Engineer: The target is a putative zinc-binding protein from unclassified Methanomassiliicoccales.

Target sequence: MYIDEECNCNPGELMLFPCAGACNVGQLANDLTKEMTNRGIGKMACIAAVGGGGMMAINAAKGAKVILVVDGCPVGCARKILERNGIAPTLQVIVTDIGMKKTDTLSYSKEEMDKMFEYTLEKLRSVK

Starting minibinder: GEEDFSPEEKALFNAFLNAYFAYEKTGDSDYLALMRDLFFYAIQQGFDLEGFDEEMEKRVAQA

Structure prediction before any mutation:
């Protein structure tokens, strides 16, 4: 699957799993996957359903062509949840990689979201 | 249990469960893609995913 911001790609073939951590970068990661879904770039799926061992969510994820995991920071909690449940993400992006510092606040700026969104789309363009 | 599912829920659950066992038997990734599509359809319809997971655990454990 080729992902481009101008492409009407099949959203169910790209599954999006965010870190929803109680921090600025985690909330940005979550909101990023919401925005991508709303724009028809993949479909957000529940990371908590996977972490809780939900068999339907886990097996559905194994059926995705591309799995994007969006972690807030290098700890990689969302990636680890997927891997512990037998799901190998195709691509991981990490919010702190755009230079954003992790804090215990839950907010971020529009500029930070815009930068992360563009960074994520750039990374997705390299996935076949 | 399963008797708590609507007819539409039963049909989807059985299709998902059949795809699960077919994948386990054959290794054919088309069954994984089918499970993915059925999962998103169940979400779109507001089906009882918790009930599905509980019943699936029972059926897989007894297989």
């Amino acid at each position: 699957m080729y992902i481009d911001e101008e492409c009407n790609c099949n959203p169910g073939e790209l599954m999006l799993f965010p870190c929803a951590g109680a921090c600025n970068v985690g909330q940005l990661a979550n909101d990023l996957t919401k925005e991508m879904t709303n724009r028809g770039i993949g479909k957000m799926a529940c990371i908590a359903a996977v972490g809780g061992g939900g068999m339907m969510a886990i097996n559905a994820a194994k059926g995705a062509k591309v799995i994007l995991v969006v972690d807030g920071c290098p700890v990689g909690c969302a990636r680890k949840i997927l891997e512990r449940n037998g799901i190998a993400p195709t691509l991981q992006v990490i919010v702190t990689d755009i230079g954003m510092k992790k804090t215990d606040t839950l907010s971020y700026s529009k500029e930070e979201m815009d930068k992360m969104f563009e960074y994520t789309l750039e990374k997705l363009r390299s996935v076949k | 249990g399963e008797e708590d599912f609507s007819p539409e829920e039963k049909a989807l659950f059985n299709a998902f469960l059949n795809a699960y066992f077919a994948y386990e038997k054959t290794g054919d990734s088309d069954y994984l893609a089918l499970m993915r599509d059925l999962f998103f359809y169940a979400i779109q319809q507001g089906f009882d995913l918790e009930g599905f997971d509980e019943e699936m655990e029972k059926r897989v454990a007894q297989a």

The structures and binding outcomes here are computer predictions, with nothing measured.

The first step gives the binder phenylalanine in place of Leu12, valine in place of Ala33 and phenylalanine in place of Met56. Stronger binder, weaker binder or no change?

Analyst: Much weaker, by prediction. Phe12 and Phe56 both gain packing against the target's Met56, while Val33 only grazes target Gly63, as alanine did. But binder Tyr20 loses target Met55, so the added bulk may disturb the fit. The starting sequence remains the working design.

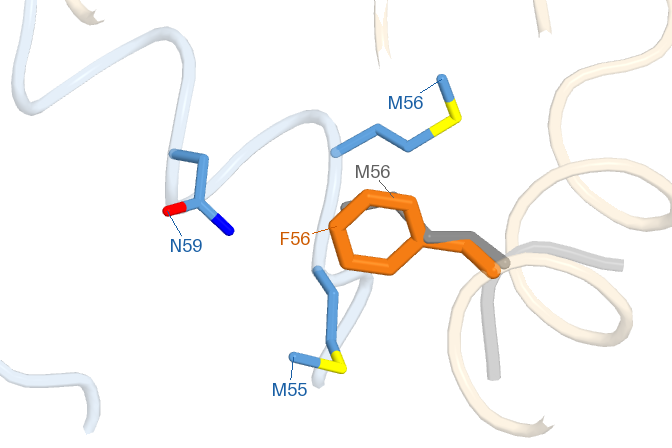
Phenylalanine in place of binder Met56, with the old side chain gray, the new one orange, and target Met55, Met56 and Asn59 blue. In every panel, a dashed line is a polar contact in that particular model; the text goes by what most predictions agree on, which may be fewer bonds.

Engineer: Would serine in place of Ala22, valine in place of Ala33 and phenylalanine in place of Met56 strengthen the grip?

Analyst: No, the predicted grip weakens. Position 22 makes no lasting target contact either way. Phe56 again covers target Met55 and Met56, but binder Tyr20 and Val60 both lose Met55. Both steps share Val33 and Phe56, so either could be responsible.

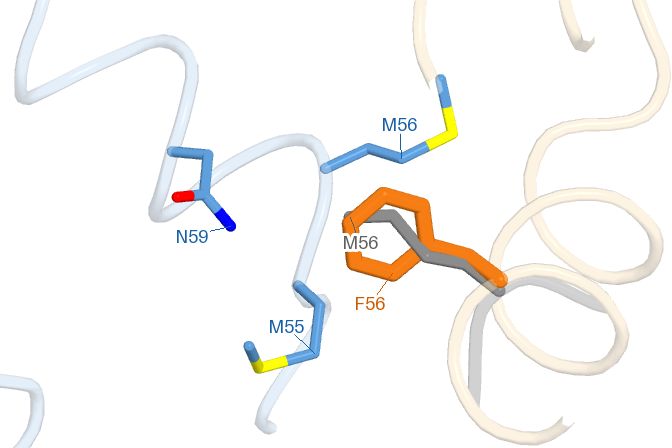
Phenylalanine in place of binder Met56, near target Met55, Met56 and Asn59.

Engineer: Are leucine in place of Phe52, asparagine in place of Asp53 and phenylalanine in place of Met56 likely to hurt the interaction?

Analyst: No, they should help, and this becomes the working design. All sit in the binder's third helix. Leu52 only brushes target Met56, where phenylalanine packed, but Asn53 and Phe56 now pack there. Asn53 keeps aspartate's hydrogen bonds to the backbone of target Met55 and Met56, and binder Glu57 gains one to Met55's backbone. The smaller leucine may make room for Phe56, though no mutation is isolated.

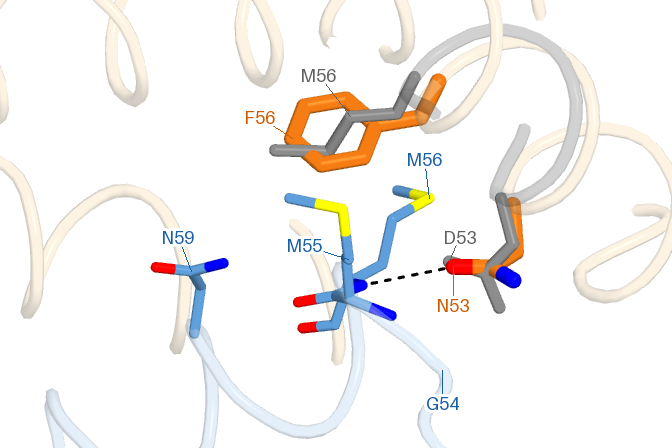
Asparagine in place of binder Asp53 and phenylalanine in place of Met56, near target Gly54, Met55, Met56 and Asn59.

Engineer: Where do glutamine in place of Leu52, methionine in place of Phe56 and glycine in place of Val60 fall: stronger, weaker or unchanged?

Analyst: Far weaker in the model. Gln52 packs against target Met56, but methionine at binder position 56 reaches only target Met55. Gly60 gives up valine's contact with Met55, and binder Glu57 loses its hydrogen bond. Glycine also tends to destabilize helices. The working design stands.

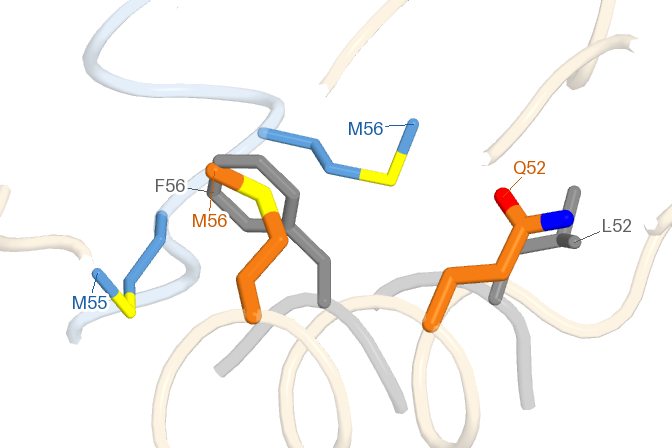
Methionine in place of binder Phe56 and glutamine in place of Leu52, near target Met55 and Met56.

Engineer: Would alanine in place of Leu32, leucine in place of Phe39 and tryptophan in place of Phe56 tighten the hold?

Analyst: No, it is predicted to loosen greatly. Each keeps its target partners: Lys62 for position 32; Met56, Ala57 and Ala60 for 39; both methionines for 56. However, binder Glu57 lets go of target Met55, and binder Arg36 loses target Ala60. The altered side-chain sizes may shift these neighbors.

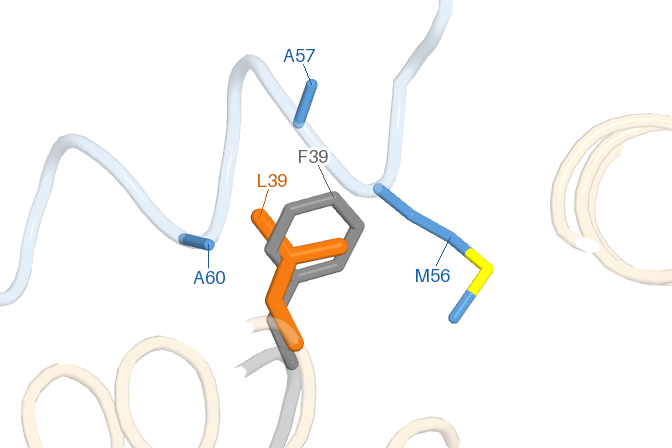
Leucine in place of binder Phe39, near target Met56, Ala57 and Ala60.

Engineer: Should I expect harm from lysine in place of Leu32, tyrosine in place of Phe39 and aspartate in place of Glu57?

Analyst: Yes, the model predicts a great deal. All three retain their contacts, but binder Asn53 loses its hydrogen bond to target Met55's backbone. Lys32 also brings a positive charge beside target Lys62, and the shorter Asp57 may strain the backbone pairing. Neither explanation is tested alone.

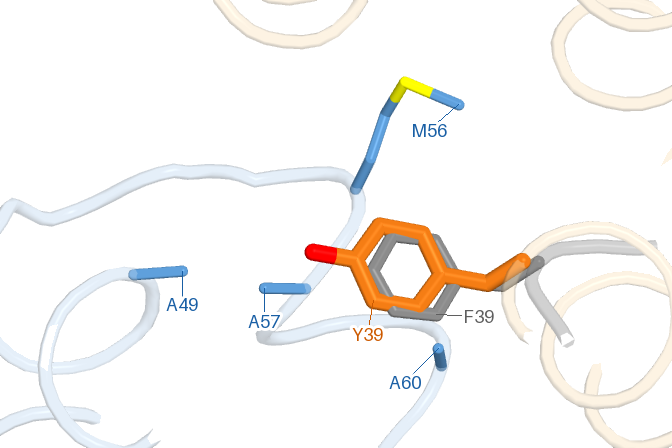
Tyrosine in place of binder Phe39, near target Ala49, Met56, Ala57 and Ala60.

Engineer: Sort isoleucine in place of Phe16, histidine in place of Phe40 and arginine in place of Glu57: stronger, weaker or the same?

Analyst: Predicted to be much weaker, with no reliable bound arrangement. Previously, Phe16 lay against target Met56, Phe40 covered target Gly12, Met15 and Lys43, and Glu57 bonded to target Met55's backbone. Changing contacts in all three helices may be too disruptive, but there are no trustworthy new contacts to examine.

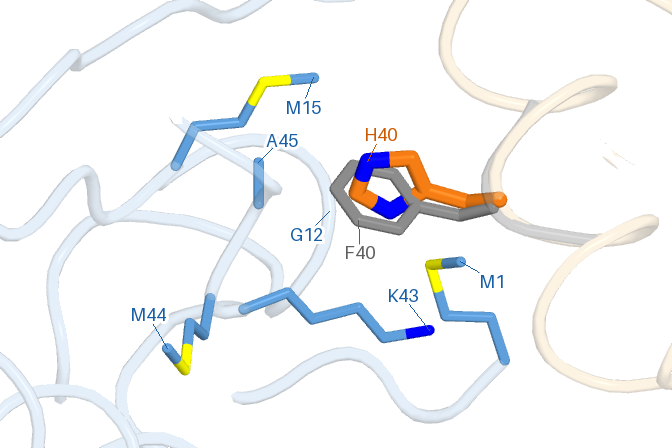
Histidine in place of binder Phe40, laid onto the working design's pose near target Gly12, Met15 and Lys43.

Engineer: Would tyrosine in place of Arg36, glutamate in place of Phe40 and methionine in place of Phe56 improve the grip?

Analyst: No, computed binding weakens. Tyr36 adds packing on target Ala64 but loses target Glu13 and arginine's hydrogen bond to Gly63's backbone. Glu40 trades phenylalanine's packing for a salt bridge with target Lys43. Binder Met56 still touches both target methionines, yet Glu57's hydrogen bond disappears. The salt bridge apparently cannot cover these losses.

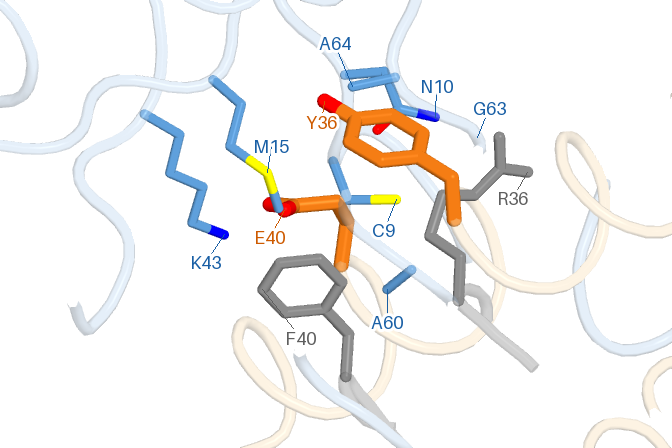
Tyrosine in place of binder Arg36 and glutamate in place of Phe40, near target Met15, Lys43, Ala60, Gly63 and Ala64.

Engineer: Are tyrosine in place of Phe16, tyrosine in place of Glu57 and threonine in place of Val60 likely to hurt?

Analyst: Yes, likely severely, and the model finds no convincing placement. Phe16 and Val60 offered nonpolar surfaces to target Met56 and Met55, respectively. Hydroxyl groups may be unwelcome there, and Glu57's backbone-binding carboxylate is gone too. Which matters most is unclear.

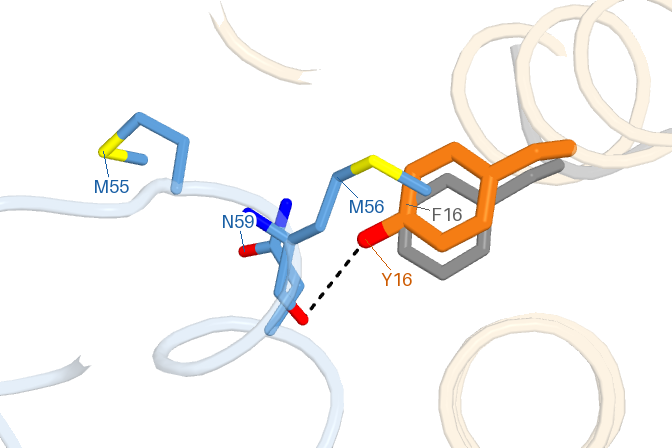
Tyrosine in place of binder Phe16, near target Met55, Met56 and Asn59.

Engineer: Stronger, weaker or unchanged with glutamate in place of Met35, histidine in place of Phe39 and leucine in place of Phe56?

Analyst: Much weaker, the prediction says. Glu35 adds a hydrogen bond to target Asn59, where methionine only packed, and His39 and Leu56 keep their partners. But binder Tyr20 loses Asn59, and Glu57 loses its bond to target Met55. The smaller side chains at 39 and 56 may also cover the nonpolar surface less well.

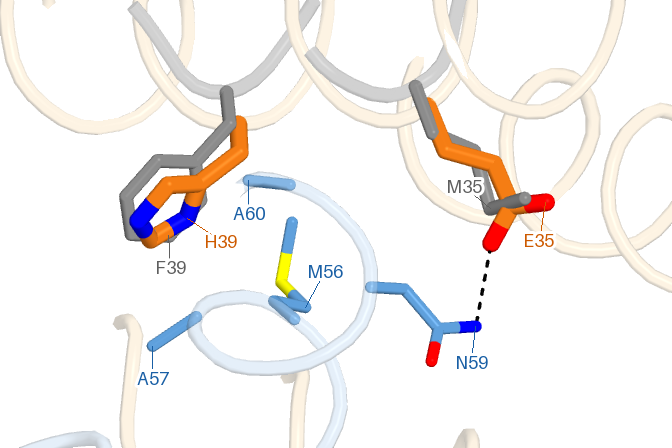
Histidine in place of binder Phe39 and glutamate in place of Met35, near target Met56, Ala57, Asn59 and Ala60.

Engineer: Would arginine in place of Lys10, methionine in place of Phe56 and arginine in place of Lys58 strengthen binding?

Analyst: No, predicted binding drops. Positions 10 and 58 keep their charge and have no consistent target contact, which points to position 56. Methionine there still reaches both target methionines, but binder Glu57 again loses its hydrogen bond. In this design, phenylalanine's rigid ring may help position its neighbor.

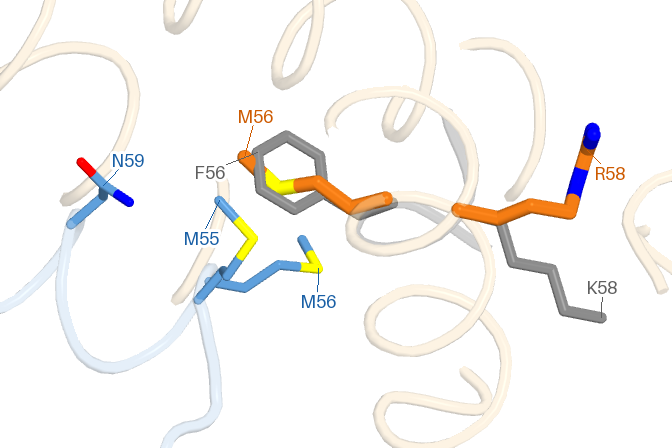
Methionine in place of binder Phe56 and arginine in place of Lys58, near target Met55, Met56 and Asn59.

Engineer: Is the interaction likely to suffer with asparagine in place of Met35, valine in place of Phe56 and tyrosine in place of Glu57?

Analyst: Yes, it is expected to suffer greatly. Asn35 exchanges packing on target Asn59 for a hydrogen bond, although binder Phe16 picks up packing there. Val56 no longer reaches target Met55, and Tyr57 touches it without bonding to its backbone. That weakened hold on Met55 is a plausible cause.

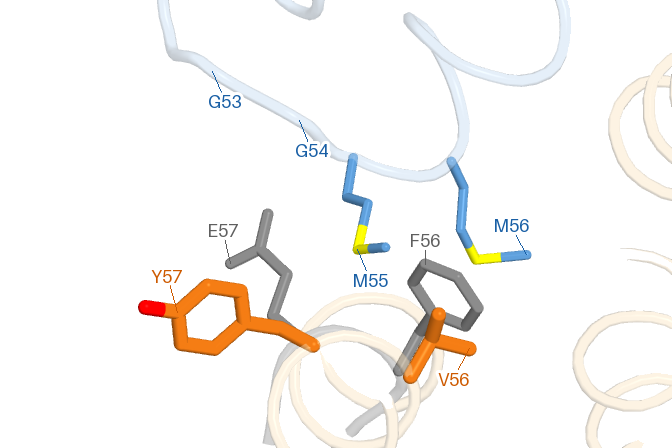
Valine in place of binder Phe56 and tyrosine in place of Glu57, near target Gly53, Gly54, Met55 and Met56.

Engineer: Which bin takes glutamine in place of Arg36, methionine in place of Phe39 and leucine in place of Glu57: stronger, weaker or no change?

Analyst: Far weaker, as modelled, with no dependable pose. Arg36 and Glu57 bonded to the target backbone at Gly63 and Met55, while Phe39 covered target Met56, Ala57 and Ala60. Glutamine may lack the reach, and leucine's side chain cannot hydrogen-bond, so both anchors may be lost.

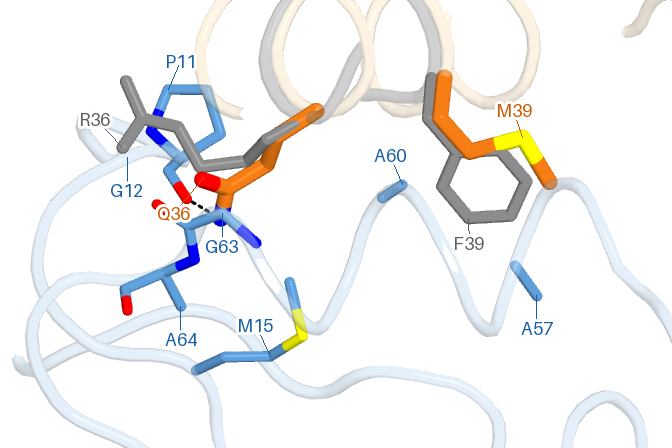
Glutamine in place of binder Arg36 and methionine in place of Phe39, near target Met15, Ala57, Ala60 and Gly63.

Engineer: Would tyrosine in place of Phe39, methionine in place of Ile43 and serine in place of Gln44 strengthen the grip?

Analyst: Yes, the predicted grip strengthens, making this the working design. All lie in the binder's second helix. Tyr39 keeps phenylalanine's partners, Met43 newly grazes target Met44, and position 44 still makes no lasting contact. These contacts don't clearly explain the gain. They do show Tyr39 fitting in, so its earlier loss probably involved Lys32 or Asp57.

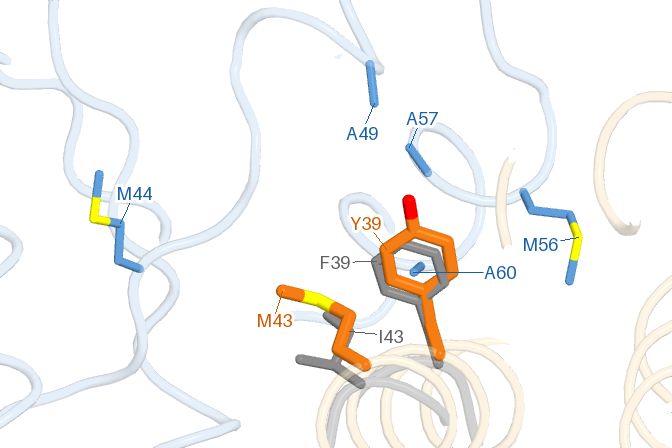
Tyrosine in place of binder Phe39 and methionine in place of Ile43, near target Met44, Met56, Ala57 and Ala60.

Engineer: Are aspartate in place of Arg36, arginine in place of Tyr39 and aspartate in place of Phe40 likely to do damage?

Analyst: Yes, heavy damage is predicted, and no credible complex emerges. Tyr39 and Phe40 covered a largely nonpolar stretch including target Met15, Met56 and Ala60, where charges are probably costly to bury. Asp36 also cannot donate arginine's hydrogen bond, and might repel target Glu13.

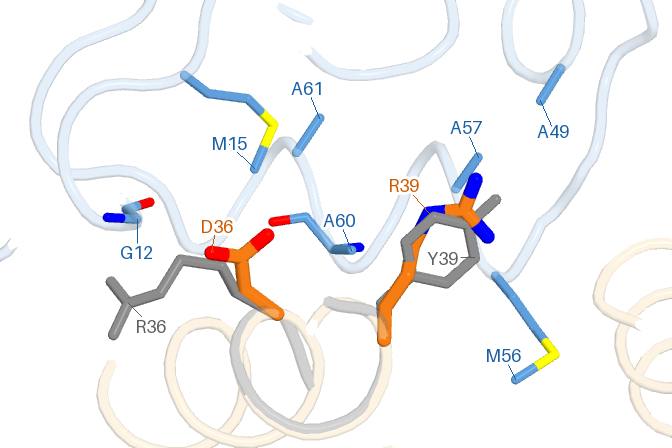
Aspartate in place of binder Arg36 and arginine in place of Tyr39, laid onto the working design's pose near target Met15, Met56, Ala57 and Ala60.

Engineer: And isoleucine in place of Leu12, arginine in place of Tyr39 and isoleucine in place of Leu52: stronger, weaker or level?

Analyst: Weaker, by prediction. Position 12 has no consistent target contact, and Ile52 packs on target Met56, which leucine only brushed. Arg39 keeps tyrosine's partners, perhaps through its long hydrocarbon stem, but its charge may suit them poorly. The working design is unchanged.

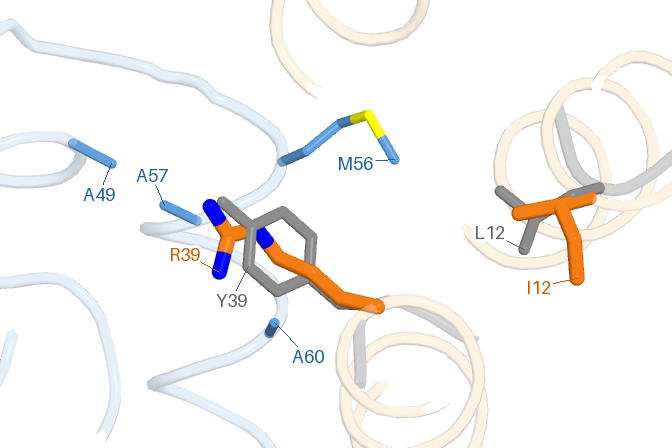
Arginine in place of binder Tyr39 and isoleucine in place of Leu12, with target Ala49, Met56, Ala57 and Ala60.

Engineer: Which design is best overall?

Analyst: The one carrying Tyr39, Met43, Ser44, Leu52, Asn53 and Phe56. Its modelled interface is confident, and its predicted binding is far better than the start's.

Final sequence: GEEDFSPEEKALFNAFLNAYFAYEKTGDSDYLALMRDLYFYAMSQGFDLEGLNEEFEKRVAQA

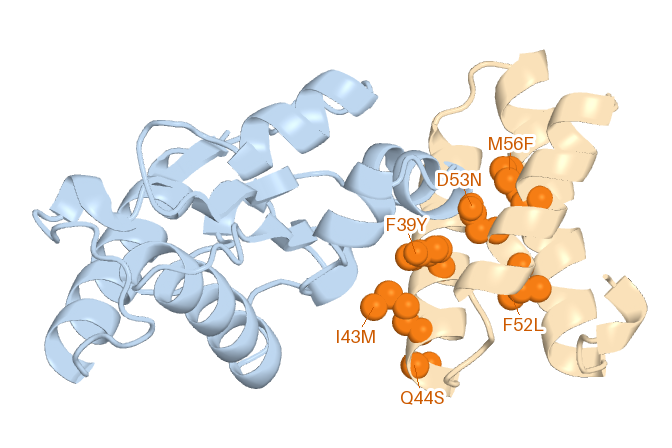
The whole final complex, with the target pale blue, the binder pale orange and side chains that differ from the start as orange spheres.

Engineer: What does this target want from a binder?

Analyst: The predictions favor nonpolar and aromatic cover for target Met55 and Met56, supplied by binder Phe16, Tyr20, Val60 and Phe56, the last in company with Leu52 and Asn53. They favor phenylalanine or tyrosine at binder position 39 over target Met56, Ala57 and Ala60, and phenylalanine at 40 over target Met15 and Lys43. Binder Leu32 and Met35 add packing on target Lys62 and Asn59.

The favored polar contacts go to the target's backbone: binder Asn53 and Glu57 at Met55 and Met56, and Arg36 at Gly63. The predictions discourage disturbing those bonds, shrinking or enlarging Phe56, or trading nonpolar packing for charges and polar groups, even when a new salt bridge or hydrogen bond forms. Because mutations came in groups, each single-position preference remains an inference.